Side-chain changes in a minibinder against an Ntr-type phosphotransferase IIA component

Target sequence: MLIGALCPSLPVALDLDAGSEEAVIRQVAGMLAEHPGVKDPARFVEAVLARQKVQPPLLGGGVALPHARCGAVTQIVAAAARVPEPVDFHGVPVQLVFLFGVPPHAVTEYLEMTAELARRLRDPRRRQALLEAEDPETFRCELGLS

Starting binder sequence: SLEEKKKRFMARAEREAAKLGKELTEFQKEQIEDLFESKMESRASDPELRKISEKDYIKMLDDAMIAIVNR

Backbone model:
């Protein structure tokens, strides 16, 4: 999958301890703070939060794809998380979060990558397998990563 | 305005979906808006892209928009 090629070694947090959309985003984006493609981690986090206020990207089935297109990142970066209890994202219960940073020049690649991810996650059995994954390696395997 | 042009681009995307007998999902709408916004930002900041008329540049986005509609 493109996410495996563009974002090798995808960080995964299972059972994220966060009770709000903002807390989820801050924690998941924080997993990328030391990533070499993240030039300004604070600016990146604030850009993702600002995007949620205007155009929250929700896939359906309890999956959110918060992201920012901004110069705070120099390559596509991604992290994934699961929350044990659904968290409200603009009136929608979410348990699976895939957070992205997208440099201005890579939006087409980002859109292709998330379309592939959306196709895989359309299957409710795959979403359930992600919810039941016992470790990050199993979680990545269910996404089609290795 | 840019917002009005985005609305027309979205309306065109909805017509492309209707040709296929379907409606755009909220996710597809968000992706098409991301496409439009990012490409218009790129044109605004790149002197070479500004040599292309805005009308022609928006038309050039059709293939990428249709790809999102067909996903």
């Amino acid at each position: 999958m493109l996410i495996g090629a563009l974002c090798p070694s995808l960080p995964v947090a299972l059972d994220l301890d966060a009770g709000s959309e903002e807390a989820v985003i801050r924690q998941v984006a924080g997993m990328l703070a030391e990533h070499p493609g993240v030039k300004d981690p604070a600016r990146f986090v604030e850009a993702v939060l600002a995007r949620q206020k205007v155009q929250p990207p929700l896939l359906g089935g309890g999956v959110a794809l918060p992201h920012a297109r901004c110069g705070a990142v120099t390559q596509i970066v991604a992290a994934a998380a699961r929350v044990p209890e659904p968290v409200d994202f603009h009136g929608v219960p979410v348990q699976l979060v895939f957070l992205f940073g997208v440099p201005p020049h890579a939006v087409t690649e980002y859109l292709e990558m998330t379309a592939e991810l959306a196709r895989r996650l359309r299957d409710p059995r795959r979403r359930q397998a992600l919810l039941e994954a016992e470790d990050p390696e199993t979680f990545r395997c269910e996404l089609g990563l290795s | 305005s840019l917002e009005e042009k985005k609305k027309r681009f979205m309306a065109r995307a909805e017509r492309e979906a209707a040709k296929l007998g379907k409606e755009l999902t909220e996710f597809q709408k968000e992706q098409i808006e991301d496409l439009f916004e990012s490409k218009m930002e790129s044109r605004a900041s790149d002197p070479e892209l500004r040599k292309i008329s805005e009308k022609d540049y928006i038309k050039m986005l059709d293939d990428a928009m249709i790809a999102i509609v067909n996903r």

The target was the mannitol/fructose-specific phosphotransferase system IIA component (Ntr-type) from Verrucomicrobiaceae, possibly a single domain of it, and the binder was a helical miniprotein of 71 residues. All structures and outcomes described here were predicted by computer, and none was measured in an experiment.

The starting binder met the site with its second helix. On the more hydrophobic side, binder Phe27 rested against target Leu59, Leu65, Thr114 and Ala118, while binder Gln31 hydrogen-bonded to target Thr114 and the backbone of Leu111. On the charged side, binder Asp34, Glu37 and Glu41 faced a basic patch formed by target Arg51 and Arg69. Binder Glu30 lay against target Pro57, and binder Ser38 against target Val107. Each mutant was made from the best design so far, called the incumbent, and compared with it.

1. Ser38Gly gave a large predicted gain and became the incumbent. Binder Ser38, in the second helix, had packed against target Val107, whereas glycine only grazed Arg69, Pro104 and Val107. New contacts appeared nearby: binder Lys39 settled against target Val107, and binder Ser42 hydrogen-bonded to the backbone of target Pro104. Glycine usually costs a helix some stability, but here the lack of a side chain may have let the helix sit closer to the target.

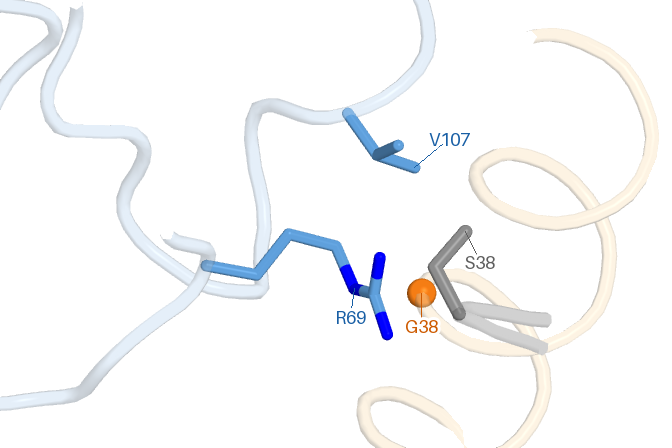
Binder Ser38Gly is shown with target Arg69 and Val107, the old side chain in gray, the new residue in orange and the target residues in blue. Each close-up shows one of several predicted models, with close polar atoms joined by dashes; a bond that most other predictions lack is treated as absent in the text.

2. Gly38Leu brought a large predicted loss, so glycine stayed. Leucine pressed against target Arg69 and Val107, but the neighboring binder Lys39 lost a hydrogen bond to target Thr108. The bulky side chain probably acted as a wedge, making contacts of its own at the expense of the surrounding fit.

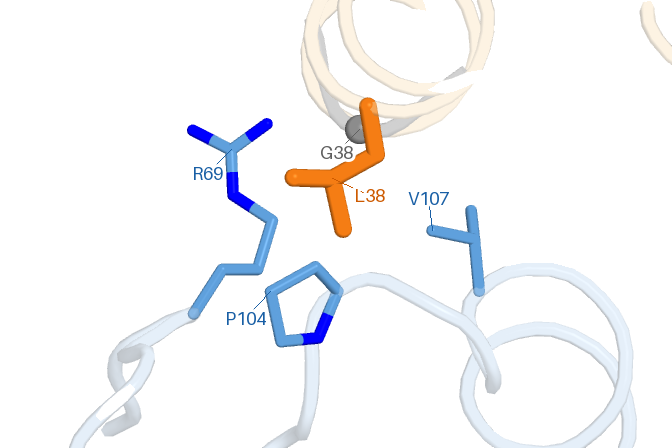
Binder Gly38Leu is drawn beside target Arg69, Pro104 and Val107.

3. Gln31Tyr and Asp34Thr together produced a large predicted loss and were dropped. Binder Gln31 had hydrogen-bonded to target Leu111 and Thr114, and binder Asp34 had formed salt bridges with target Arg51 and Arg69 and a hydrogen bond with His67. The mutant could not be placed reliably on the target, so its contacts were unknown. Threonine lacks aspartate's charge and tyrosine is much bulkier than glutamine, and either could have been responsible.

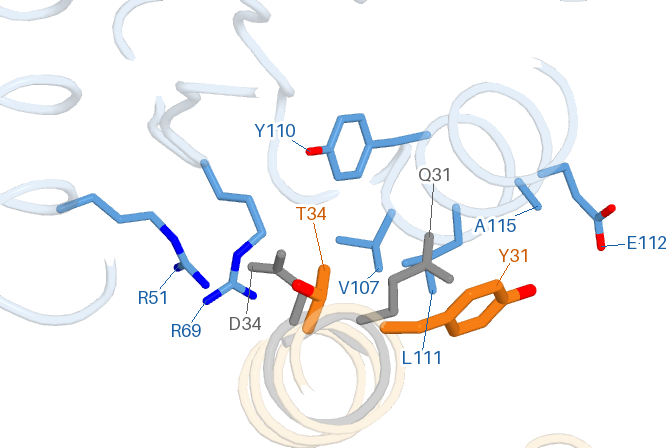
Binder Gln31Tyr and Asp34Thr appear with target residues including Arg51, Arg69, Tyr110 and Leu111.

4. Glu26Ser with Glu30Ser yielded a predicted gain, and both were carried forward. Binder Glu26 had no lasting contact with the target, but Ser26 hydrogen-bonded to the backbone of target Pro56. A helical turn away, binder Glu30 had lain against target Gln55 and Pro57; Ser30 kept the proline contact and hydrogen-bonded to target Arg51 through both side chain and backbone. Elsewhere, binder Glu33 came to rest on target Gln55, and binder Ser42 lost its bond to target Pro104. Short polar side chains seemed to suit this target loop, though the credit could not be assigned to either change.

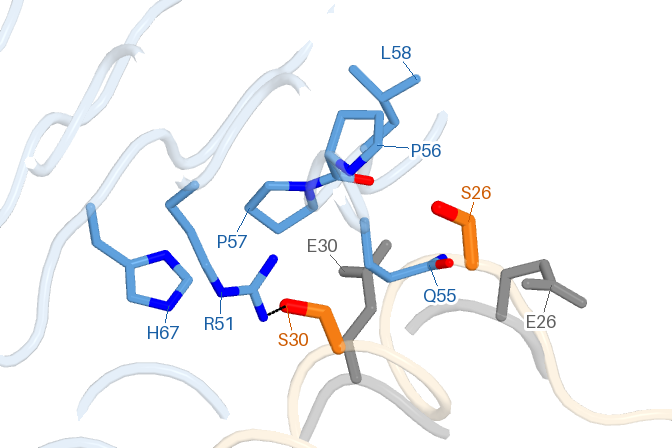
Binder Glu26Ser and Glu30Ser are shown with target Arg51, His67 and the stretch from Gln55 to Leu58.

5. Ser26Asn left the prediction essentially unchanged, and the incumbent remained. The binder's asparagine gave up the hydrogen bond to the backbone of target Pro56 and only brushed Gln55, Pro56 and Leu58. That bond apparently contributed little, however convincing it looked in the model.

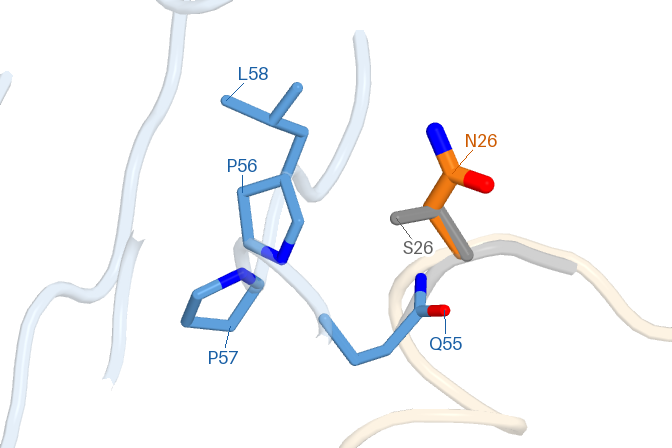
Binder Ser26Asn is drawn with target Gln55, Pro56, Pro57 and Leu58.

6. Arg71Met led to a predicted gain and joined the incumbent. This last residue of the binder, in a loop, leaned on target Ala115 both before and after the change, so the contacts did not explain the result. An uncharged, hydrophobic side chain may simply have been a better neighbor for alanine.

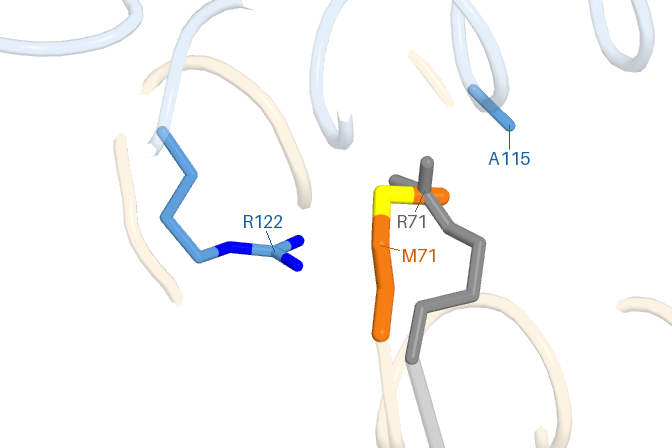
Binder Arg71Met appears with target Ala115 and Arg122.

7. Glu37Tyr and Ser42Thr, made together, were predicted to be about neutral, and neither was kept. Binder Tyr37 made only glancing contact with target Arg69, where glutamate had formed a salt bridge. Binder Thr42, like the serine before it, scarcely reached target Pro104, and binder Ser26 lost a hydrogen bond to target Gln55. The salt bridge looked dispensable in this pairing, perhaps because other acidic binder residues also served that arginine.

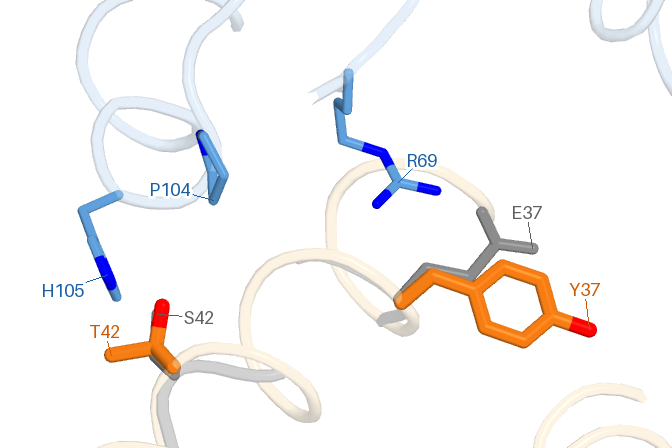
Binder Glu37Tyr and Ser42Thr are shown with target Arg69, Pro104 and His105.

8. Gly38Ala resulted in a predicted loss, and glycine was retained. The binder's alanine packed against target Arg69 and Val107, which glycine had hardly touched. Alanine is the better helix former, so the loss suggested that even a methyl group hindered the approach to the target. The same reading fitted serine and leucine at this position.

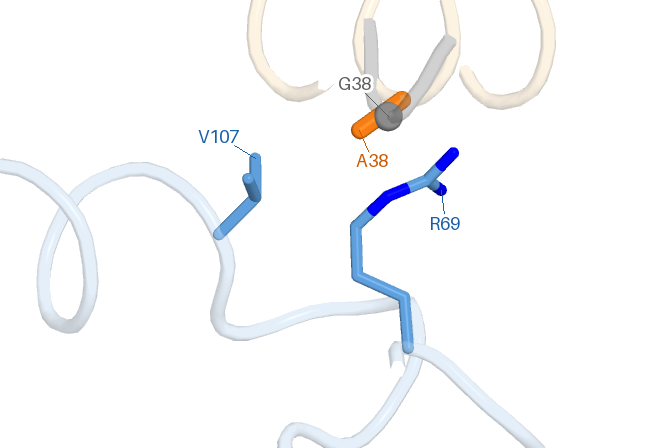
Binder Gly38Ala is drawn beside target Arg69 and Val107.

9. Gln31Trp combined with Met71Ile caused a large predicted loss, leaving the incumbent in place. Binder Trp31 spread across target Leu111, Thr114, Ala115 and Ala118 and still hydrogen-bonded to Thr114, but the bond to the Leu111 backbone was gone. Binder Phe27 traded target Thr114 for Pro57, and binder Ser26 lost its hydrogen bonds to target Gln55 and the Leu58 backbone. Binder Ile71 lay on target Ala115 as methionine had. The rearrangement pointed toward the large indole ring, although the two changes were not separated.

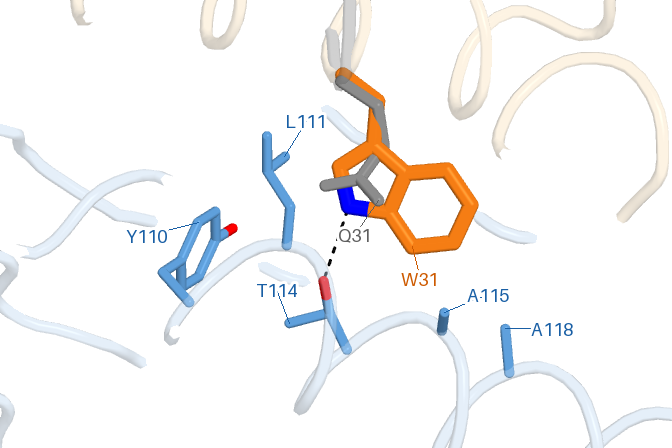
Binder Gln31Trp appears with target Tyr110, Leu111, Thr114, Ala115 and Ala118.

10. Ser30Gln came out as a large predicted loss and was discarded. The binder's glutamine still rested on target Pro57 but no longer hydrogen-bonded to Arg51. Binder Ser26 also lost its bonds to target Gln55 and the backbones of Pro56 and Leu58. A longer side chain at binder position 30 plausibly held this part of the helix away from the target loop.

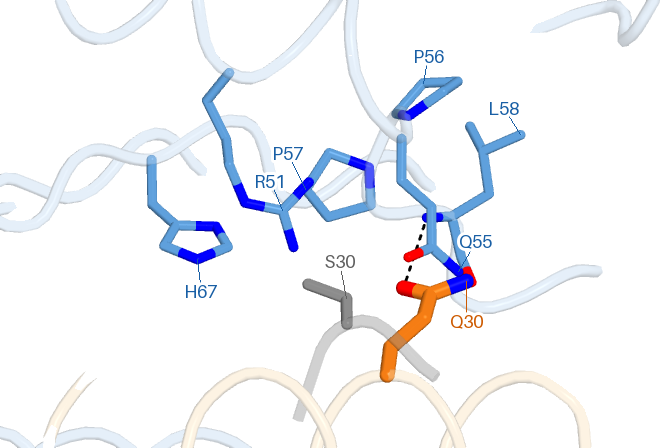
Binder Ser30Gln is shown with target Arg51, Gln55, Pro56, Pro57, Leu58 and His67.

11. For Phe27Ile with Gln31Leu, the outcome was a large predicted loss, and the incumbent stood. Binder Ile27 kept target Leu59 and Leu65 but left Thr114 and Ala118 for Pro57 and Leu58, forming a backbone-to-backbone hydrogen bond with the latter. Binder Leu31 packed against target Tyr110, Leu111 and Thr114 without glutamine's hydrogen bonds. Binder Ser26 gained packing against target Leu58, while binder Asp34 lost its salt bridge and packing with target Arg69. The helix seemed to have shifted toward the loop, with new packing that did not repay the lost interactions.

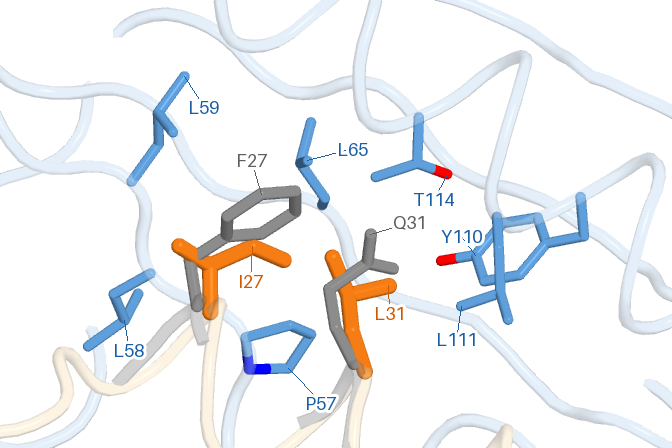
Binder Phe27Ile and Gln31Leu are drawn with target residues including Leu58, Leu59, Leu65, Leu111 and Thr114.

12. Gln31Glu showed a large predicted loss, so glutamine stayed. The binder's glutamate still lay against target Leu111 and hydrogen-bonded to Thr114, but it lost the bond to the Leu111 backbone, and binder Ser26 lost its bond to target Gln55. Glutamine and glutamate have nearly the same shape, yet only the amide can donate a hydrogen bond to a backbone carbonyl. The likely cost was a missing donor, together with a charge placed against a hydrophobic surface.

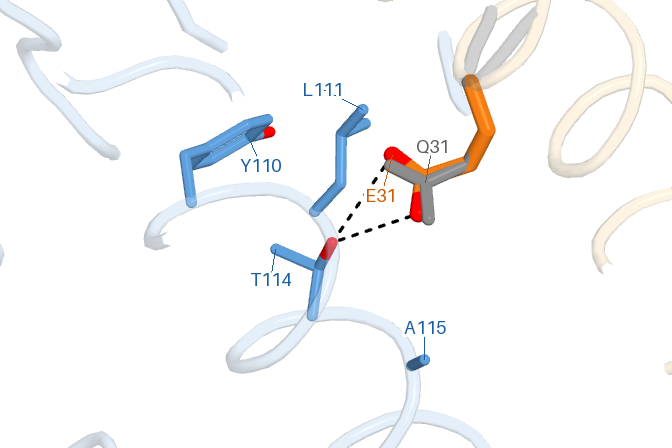
Binder Gln31Glu appears beside target Tyr110, Leu111, Thr114 and Ala115.

13. Ser26Asp made no appreciable difference to the prediction and was not adopted. In the incumbent, binder Ser26 hydrogen-bonded to target Gln55 and the backbones of Pro56 and Leu58, whereas aspartate merely skimmed those residues. As with asparagine, losing the bonds cost little, possibly because water could satisfy the same groups about as well.

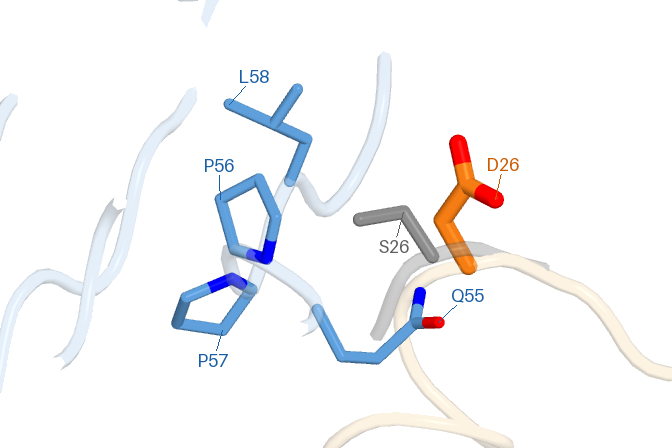
Binder Ser26Asp is shown with target Gln55, Pro56, Pro57 and Leu58.

14. With Glu33Asp, the prediction stayed about level and the incumbent was kept. Binder Glu33, in the second helix, had formed a salt bridge with target Arg51 and rested on Gln55, and the shorter aspartate hardly reached either. This salt bridge therefore appeared to be worth little.

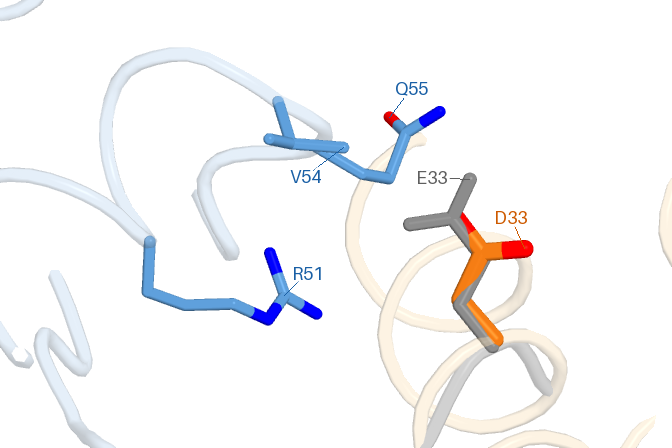
Binder Glu33Asp is drawn with target Arg51, Val54 and Gln55.

15. Glu33Leu produced a predicted gain, and this mutant became the incumbent. The binder's leucine gave up the contacts with target Arg51 and Gln55 and settled against Val54. Binder Phe27 added a contact with target Ala115, while binder Ser26 lost its bond to target Gln55. Exchanging an expendable salt bridge for hydrophobic packing probably helped, which would also explain why aspartate, offering no such packing, had brought no benefit.

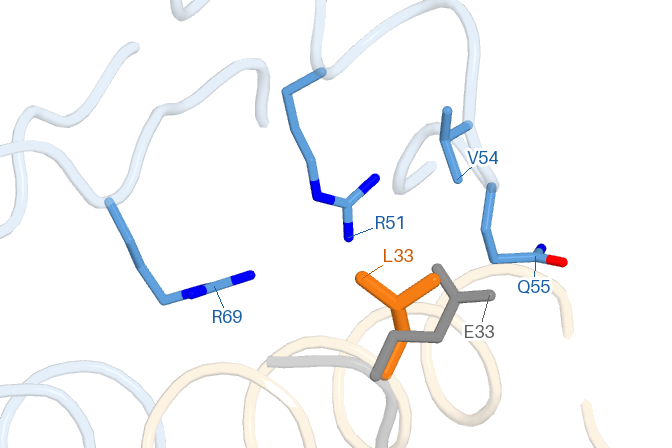
Binder Glu33Leu appears with target Arg51, Val54, Gln55 and Arg69.

16. Lys39Val gave a predicted loss, and lysine remained. Binder Lys39, in the second helix, had lain along target Val107 and hydrogen-bonded to Thr108, whereas valine only just reached Val107. Lysine offers a long hydrocarbon stem as well as a polar tip, and the short, branched valine apparently replaced neither.

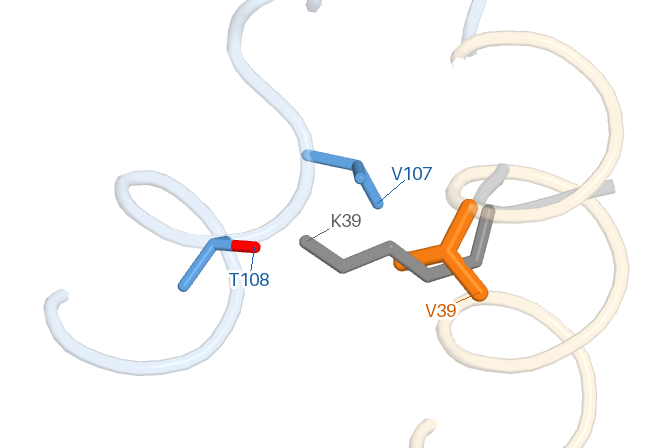
Binder Lys39Val is shown beside target Val107 and Thr108.

17. Ser30Gln paired with Met60Gln registered a predicted loss, and neither was carried forward. Binder Gln30 packed against target Gln55 and Pro57 and hydrogen-bonded to His67 and the Pro56 backbone, but lacked serine's bond to Arg51. Binder Glu37 gained a salt bridge with that arginine, while binder Ser26 lost its bond to the target Leu58 backbone and binder Phe27 lost target Ala115. Binder position 60, in the fourth helix, had no persistent target contact with either residue. The result agreed with the earlier loss for Ser30Gln alone, though an effect of Met60Gln on the binder's fold could not be excluded.

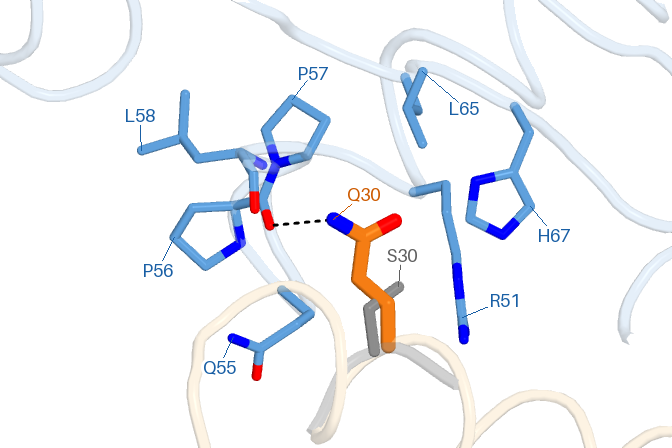
Binder Ser30Gln is drawn with target residues including Arg51, Gln55, Pro56, Pro57 and His67.

The best design overall was mutant 15, which carried Glu26Ser, Glu30Ser, Glu33Leu, Ser38Gly and Arg71Met. It represented a large predicted gain over the start, and its interface was modelled with confidence.

Final binder sequence: SLEEKKKRFMARAEREAAKLGKELTSFQKSQILDLFEGKMESRASDPELRKISEKDYIKMLDDAMIAIVNM

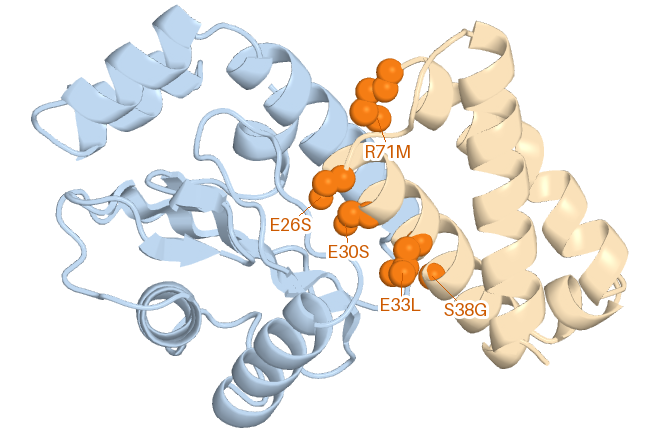
The whole final complex is shown with the target in pale blue, the binder in pale orange and the side chains that differ from the start as orange spheres.

For this target, the predictions favored a closely seated helix with binder Phe27, Gln31 and Asp34 at the center of the interface. Phe27 covered the hydrophobic patch around target Leu59 and Leu65, Gln31 offered an amide to the target's Leu111 backbone and Thr114, and Asp34 presented a negative charge to target Arg51, His67 and Arg69. Every mutant that replaced Gln31 suffered a large predicted loss. The case for Phe27 and Asp34 was less direct, since each was changed only alongside Gln31.

Around that center, the preferred binder residues were glycine at 38, a small hydrogen-bonding serine at 30, leucine at 33 against target Val54, and a long lysine at 39 reaching target Val107 and Thr108. Methionine was favored over arginine at binder position 71, although it was not among the final interface contacts. Binder position 26 accepted several small polar residues, and positions 37 and 42 tolerated the one pair of changes tried. The predictions argued against adding a side chain at 38, lengthening the one at 30, shortening the one at 39, or trading the amide at 31 for charge or hydrophobic bulk, even where the replacement made new contacts.